The target was transcription elongation factor GreA from Francisella tularensis subsp. holarctica.

Target sequence: MANDRVPMTPAGEQALRAELDKLKKIERPAIIEAIAEARDHGDLKENAEYHAARERQGIIEGRIKDIESKLSNAQVIDVTKIQANGMVIFGATVTIMNVDTEEETTYKIVGEDEADIDNQKISVVAPLARALIKKEEGDEITLDTPKGKVTYEIVAVEYK

Starting minibinder: SLEERLKELLERGEKIEKEMEKLVEEAGGELKEAFLQILTLFQAMLTGVRMELKYGPPEAITEEEVRSFRKIVEHFQRKLERMLRNR

Co-folded model of the target and the binder:
């Protein structure tokens, strides 16, 4: 039962709701119209346009169902409303330091749909995030990477 | 096994979570806010264990992890009992 809950941040919930609204109000009507227009054209052109539009429609409808399922099972966790005393939990913002290079990197641990490495958001299911969860400021973790083992120290944990 | 023990503890935690959710829903004002802080922290902790059980290798689960999580579940059981008295 609780295995089907989908953890997400408040921003992640808002983003999914916005995408759903866009799909229902803009993308779905547009593809319905495109299908009708494709039907009005000649043999080979109509067939190719029609097939492409039908394929796009399937993608749109599939995404709508996927988002509706995720939102129906959403567990929205707002870490700005809690005190976790430096423990790494879902939604935390964690600064880690490579102990060999002393380079620091900051990541927010987010739901799968919110992951965006270019904006320092790592999925809670990623190996790095799993290694960080339940650790505290000052703890070390070791992660196997293609370049070998890397050891990080947790420098700071924020709930923002 | 350690995996089975962790799953069992998670199930206990999820029952506590459901009762806390009901209390938060029924509460108002400052009491609701206090209950919500307790619930949110517990939910954030449960999320980590859920993800470990779903995606992590079972052999990575340690005795220390199981003992630590048991203490967390017991701590929040006591929190729930206080919430029930103070609602």

None of these binders was made or tested in a lab; the structures and binding effects are all predictions.

## Mutant 1: Gly56 and Glu65

The first mutant changed the binder's glycine 56 to glutamate and glutamate 65 to threonine. Gly56, in a loop, grazed the target's Arg130, while Glu65, on helix 3, formed a salt bridge with the target's Lys134.

Honestly, the prediction looked like a wash, and the starting design stayed. Glu56 paired with Arg130, while Thr65 hardly reached Lys134, so one salt bridge may have paid for the other.

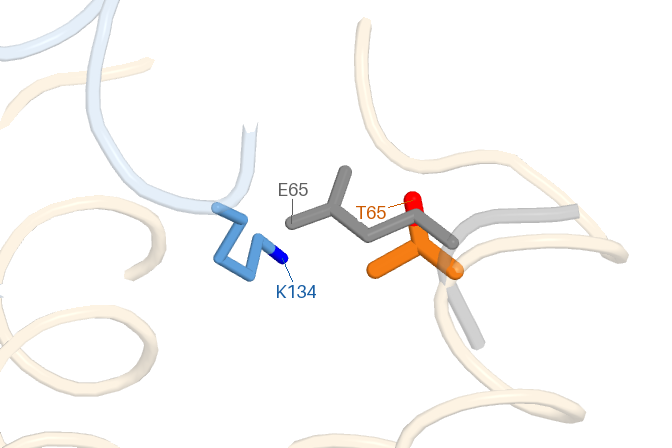
Glutamate 65 to threonine beside the target's Lys134, with the old side chain in gray, the new in orange and the target in blue. In every panel, a dashed line is a polar contact in that particular model; the text counts only contacts that most of the models share.

## Mutant 2: Thr40 and Met45

On the binder's helix 2, the edits were threonine 40 to tyrosine and methionine 45 to tyrosine. The original residues rested against the target's Ile82 and Met87, respectively.

For this binder, the pair was predicted to hinder binding severely, and it was dropped. No reliable bound arrangement emerged. The rings may have been too bulky, though either edit could have been responsible.

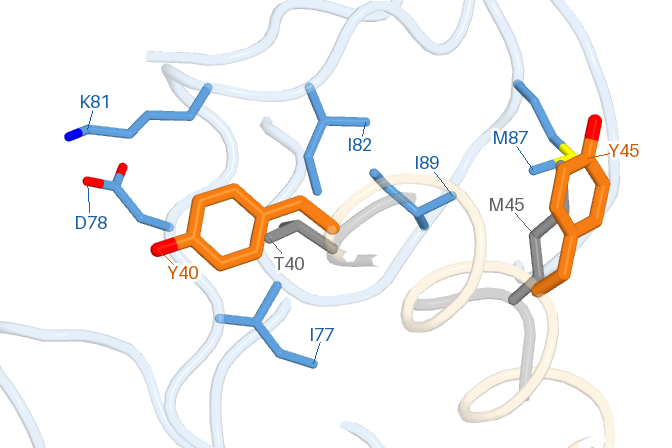
Threonine 40 and methionine 45 to tyrosine, near the target's Ile77, Ile82, Met87 and Ile89.

## Mutant 3: Glu21 and Thr47

Next came glutamate 21 to tryptophan on helix 1 and threonine 47 to leucine on helix 2. Glu21 had a salt bridge to the target's Arg5, and Thr47 sat against the target's Pro7 and Phe90.

Carrying these edits, the binder was expected to bind worse than the best design so far, so neither was kept. Leu47 added the target's Ile77 to its neighbors, but Trp21 found no lasting partner, and the salt bridges to the target's Lys134 disappeared too. Lost charge pairing probably outweighed any extra packing.

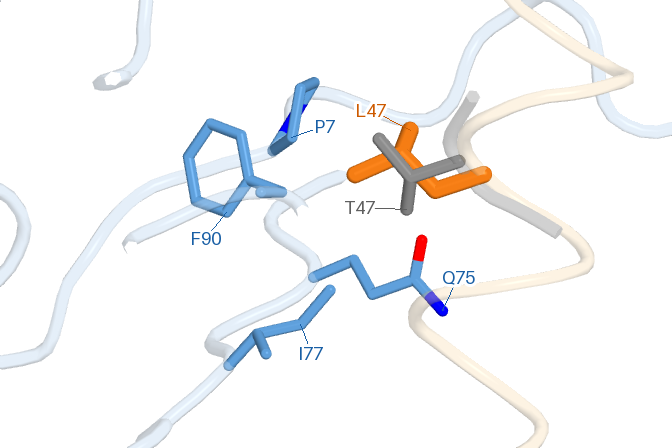
Threonine 47 to leucine among the target's Pro7, Gln75, Ile77 and Phe90.

## Mutant 4: Glu17 and Met51

This mutant took glutamate 17 to valine and methionine 51 to phenylalanine. From helix 1, Glu17 paired with the target's Arg5 and hydrogen-bonded to its Gln75. From helix 2, Met51 touched the target's Pro7 and Val124.

Predicted binding worsened sharply, and the edits were discarded. The binder could not be placed with confidence. Valine cannot replace glutamate's polar bonds, and a rigid ring may not have fit where flexible methionine did.

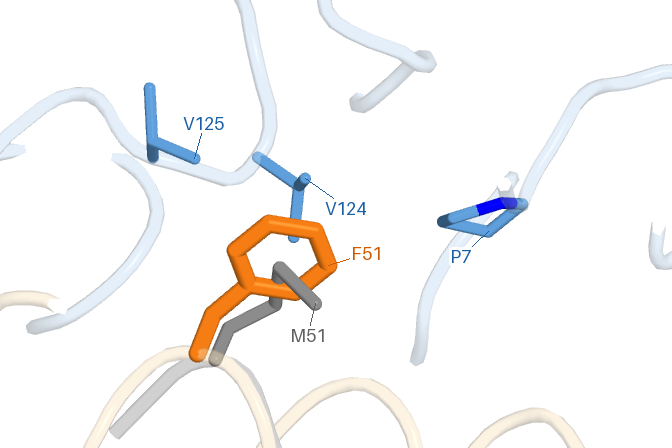
Methionine 51 to phenylalanine beside the target's Pro7, Val124 and Val125.

## Mutant 5: Glu17 and Gln43

Here the edits were glutamate 17 to glutamine and, on helix 2, glutamine 43 to tyrosine. Both old residues touched the target's Gln75, and Glu17 also held its Arg5.

In this variant, the modelled interaction was greatly weakened, and the starting design remained. Its position on the target was uncertain. Losing the charge facing Arg5 is a plausible cause, as is crowding by the tyrosine.

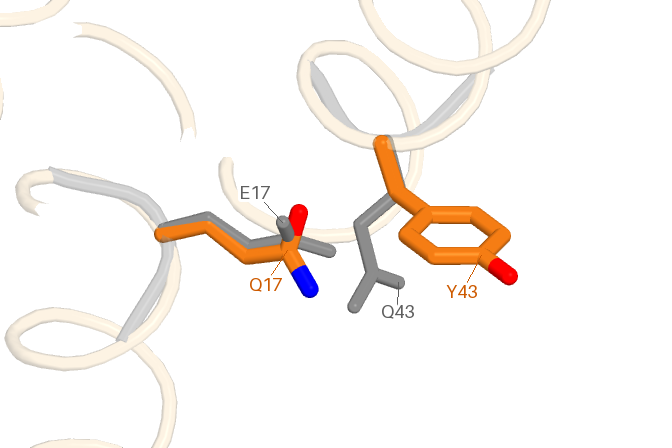
Glutamine 43 to tyrosine and glutamate 17 to glutamine, with the earlier binder overlaid on the mutant's pose.

## Mutant 6: Gln37 and Leu41

Helix 2 received glutamine 37 to glycine and leucine 41 to methionine. Gln37 brushed the target's Lys81 and Ile82, while Leu41 leaned on its Ile82 and Ala84.

This mutant looked like a draw in the prediction and was not adopted. Met41 kept hold of Ile82 but not Ala84, and Gly37 still skimmed Lys81. Exchanging one greasy side chain for another and trimming a marginal one apparently changed little.

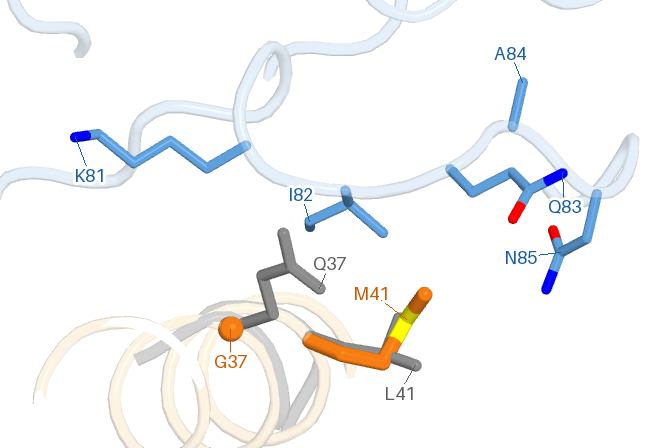
Leucine 41 to methionine and glutamine 37 to glycine along the target's Lys81 through Asn85.

## Mutant 7: Gln37 and Gln43

The edits were glutamine 37 to glutamate and glutamine 43 to asparagine. Gln37 lay at the fringe of the target's Lys81 and Ile82, and Gln43 lay against its Gln75.

For this binder, the changes badly hindered computed binding and were left behind. There was no dependable structure to explain why. Since position 37 had tolerated glycine, suspicion leaned toward position 43, though the new charge could also have mattered.

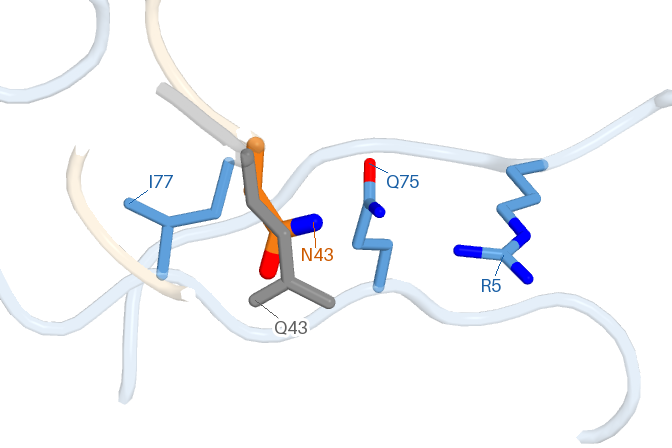
Glutamine 43 to asparagine near the target's Arg5, Gln75 and Ile77.

## Mutant 8: Thr47 and Glu65

This mutant combined threonine 47 to glutamate with glutamate 65 to glutamine. Thr47 faced the target's Pro7 and Phe90, and Glu65 paired with its Lys134.

Carrying both, the binder was predicted to bind far worse than the best design so far, and it was set aside. No convincing complex formed. Mutant 1 had weathered the loss of Glu65, so the likelier problem was pushing a charge into the nonpolar patch around position 47.

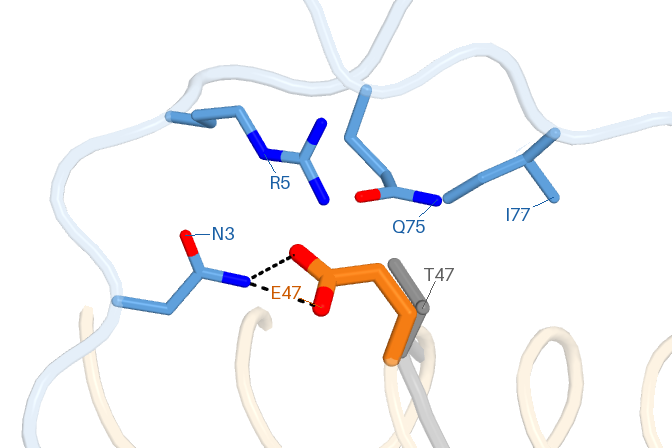
Threonine 47 to glutamate, with the earlier binder overlaid on the mutant's pose, near the target's Asn3, Arg5, Gln75 and Ile77.

## Mutant 9: Glu3 and Thr47

The edits were glutamate 3 to arginine and threonine 47 to isoleucine. Glu3, on helix 1, had no consistent contact, while Thr47 met the target's Pro7 and Phe90.

Predicted binding improved greatly, making this the best design so far, and both edits were carried forward. Arg3 found no partner, but Ile47 covered the target's Pro7, Gln75, Ile77 and Phe90, while the binder's Gln43 and Arg50 let go of Gln75. Isoleucine keeps threonine's branched shape without its hydroxyl, which probably suited this largely oily patch, though a contribution from Arg3 could not be excluded.

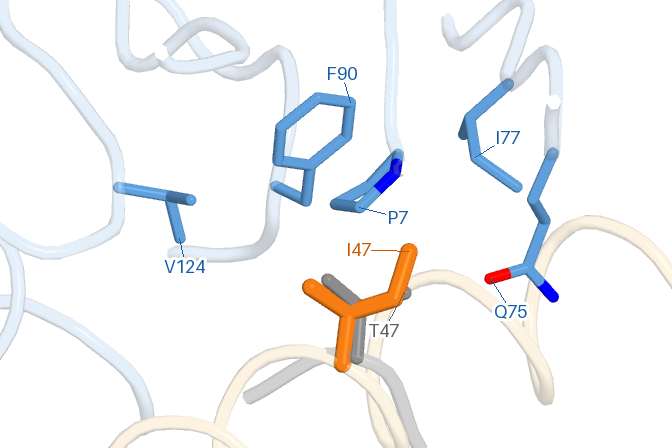
Threonine 47 to isoleucine among the target's Pro7, Gln75, Ile77, Phe90 and Val124.

## Mutant 10: Glu21 and Ala44

Next were glutamate 21 to phenylalanine and alanine 44 to phenylalanine. Glu21 paired with the target's Arg5, and Ala44, midway along helix 2, tucked against its Ile89.

In this variant, the predicted interaction was drastically weakened, and neither edit survived. The binder had no well-defined seat. A ring at position 44 may have propped the helix off the target, while one at 21 could not supply the salt bridge.

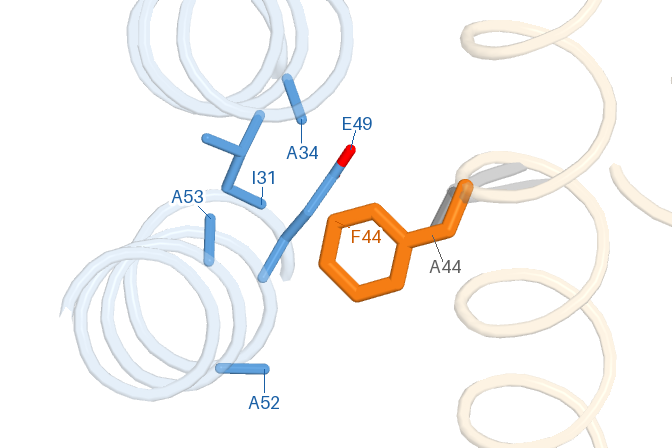
Alanine 44 to phenylalanine, with the earlier binder overlaid on the mutant's pose, near the target's Ile31, Ala34, Glu49, Ala52 and Ala53.

## Mutant 11: Leu41 and Tyr55

This mutant changed leucine 41 to tyrosine and tyrosine 55 to glutamine, both on helix 2. Leu41 touched the target's Ile82 and Ala84, and Tyr55 its Val125 and Arg130.

Honestly, the prediction looked like only a slight improvement, but both edits joined the best design so far. Tyr41 spread across the target's Ile82, Asn85, Met87 and Ile89 and hydrogen-bonded to Asn85, while Gln55 retained only Val125. The binder's Ala44 also gained a backbone-to-backbone hydrogen bond with the target's Phe90. A ring with a polar tip plausibly matched this loop's mix of greasy and polar groups.

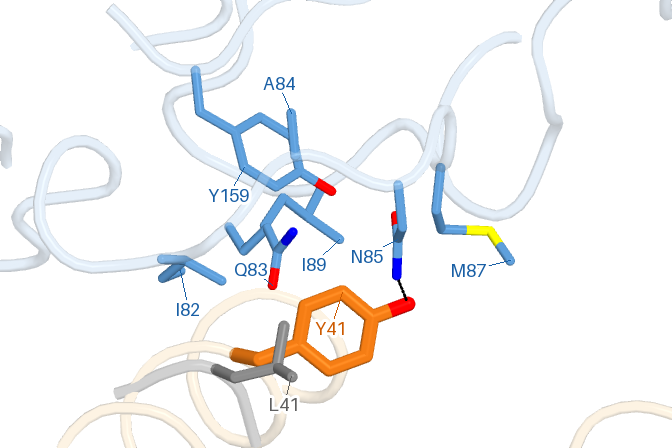
Leucine 41 to tyrosine beside the target's Ile82, Asn85, Met87, Ile89 and Tyr159.

## Mutant 12: Ala44 and Met51

The edits were alanine 44 to tyrosine and methionine 51 to valine. Ala44 nestled against the target's Ile89 and Phe90, bonding to the latter's backbone. Met51 reached the target's Pro7, Val124 and Val125.

For this binder, the pair was expected to hinder binding heavily and was rejected. No trustworthy placement was found. Position 44 again seemed short of room, and valine may have lacked methionine's reach.

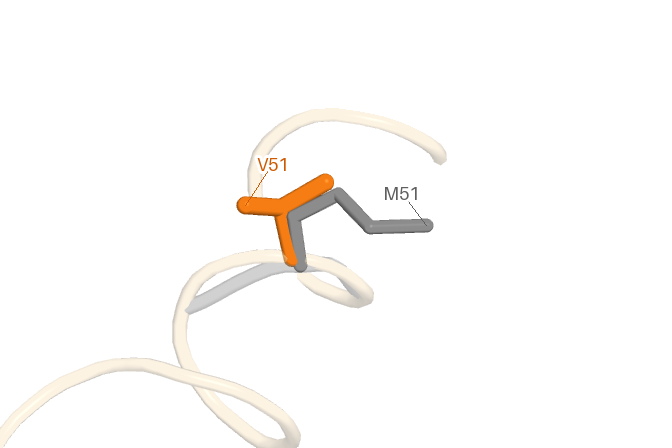
Methionine 51 to valine, with the earlier binder overlaid on the mutant's pose.

## Mutant 13: Met45 and Gln55

This mutant took methionine 45 to arginine and glutamine 55 back to tyrosine. Met45 lay against the target's Met87 and Lys134, and Gln55 against its Val125.

Carrying these edits, the binder was predicted to bind about like the best design so far, which stayed in place. Arg45 touched the target's Met87 and Ile89, perhaps using its long carbon stem as methionine would. Tyr55 regained the target's Arg130, but the binder's Tyr41 lost some packing and Ala44 its backbone bond, so the changes may have cancelled out.

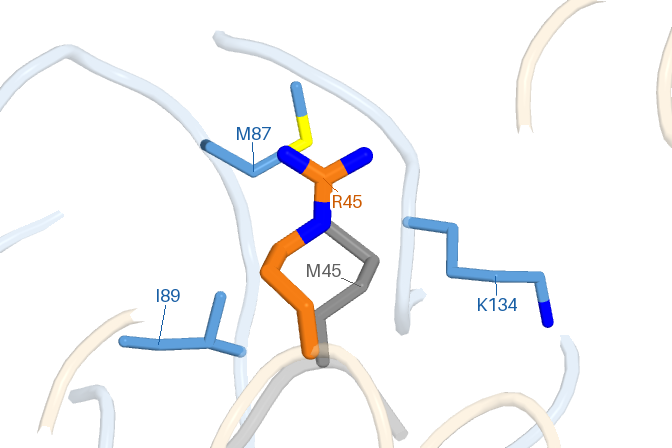
Methionine 45 to arginine near the target's Met87, Ile89 and Lys134.

## Mutant 14: Thr40 and Ala44

The edits were threonine 40 to isoleucine and alanine 44 to leucine. Thr40 touched the target's Ile82, and Ala44 sat close against its Ile89 and Phe90.

Computed binding worsened by a wide margin, and both edits were dropped. The binder shifted: Ile40 picked up the target's Lys81, but Leu44 lost Phe90 and the backbone bond. The salt bridges to the target's Arg5 and the hydrogen bond to its Asn85 also broke. Extra bulk, most likely at position 44, seemed to act as a wedge.

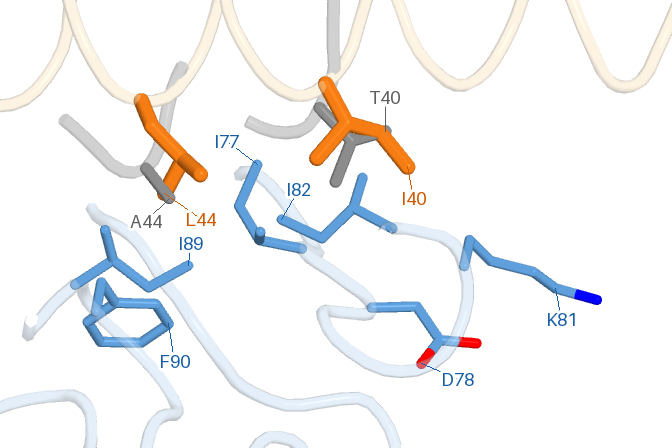
Alanine 44 to leucine and threonine 40 to isoleucine near the target's Lys81, Ile82, Ile89 and Phe90.

## Mutant 15: Glu52 and Leu53

Helix 2 received glutamate 52 to glutamine and leucine 53 to methionine. Glu52 formed a salt bridge with the target's Lys134, while Leu53 had no regular contact.

In this variant, the predicted interaction was slightly strengthened, and both edits were kept. Gln52 settled against the target's Arg130 and Ile133, hydrogen-bonding to their backbones and to Lys134. Met53 stayed unengaged, and the binder's Glu65 gained a salt bridge with the target's Lys135. Unlike charged glutamate, glutamine can donate hydrogen bonds, which may explain the small gain.

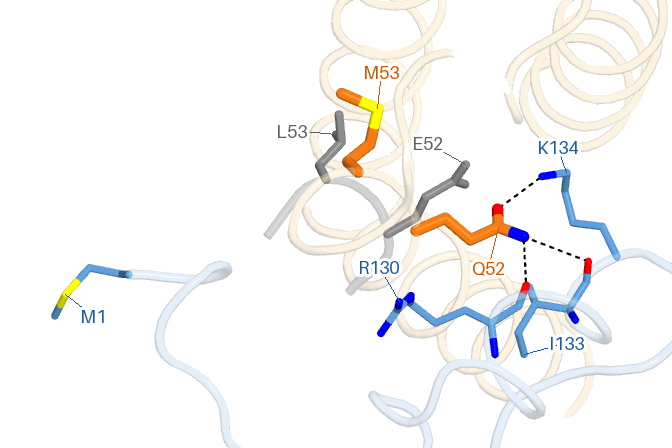
Glutamate 52 to glutamine and leucine 53 to methionine near the target's Met1, Arg130, Ile133 and Lys134.

## What GreA wants from a binder

Mutant 15 was the best overall, with a confidently modelled interface and far better predicted binding than the start. Its new residues were Arg3, Tyr41, Ile47, Gln52, Met53 and Gln55.

Final sequence: SLRERLKELLERGEKIEKEMEKLVEEAGGELKEAFLQILTYFQAMLIGVRMQMKQGPPEAITEEEVRSFRKIVEHFQRKLERMLRNR

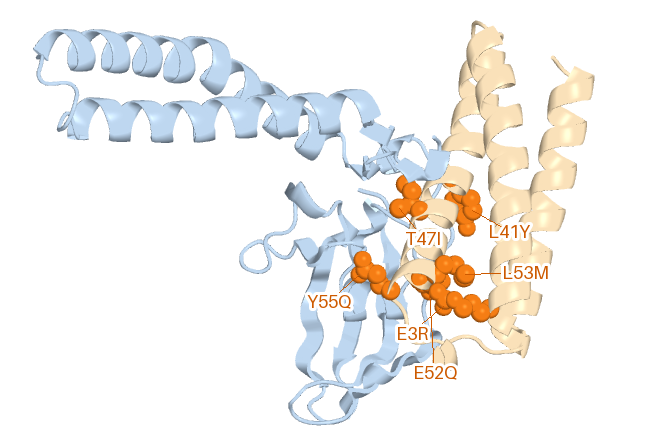
The final complex, with the target in pale blue, the binder in pale orange and side chains that differ from the start as orange spheres.

Because edits came in pairs, lessons about single positions remain inferences. The binder's helix 2 carried most of the interface. There, the predictions favored isoleucine at 47 for the target's Pro7, Ile77 and Phe90, a small alanine at 44 against its Ile89 and Phe90, and tyrosine at 41 for its loop around Asn85. They also favored flexible methionine at 51 for the target's Val124 and Val125, and glutamine at 52 for its backbone at Arg130 and Ile133.

Around that core, the predictions favored keeping the binder's Glu17 and Glu21 opposite the target's Arg5, and leaving the binder's Thr40 and Gln43 alone. Binder positions 45, 55 and 65 tolerated some change. The main things to avoid, by these predictions, were bulk at 44, negative charge at 47 and loss of the acidic side chains facing Arg5.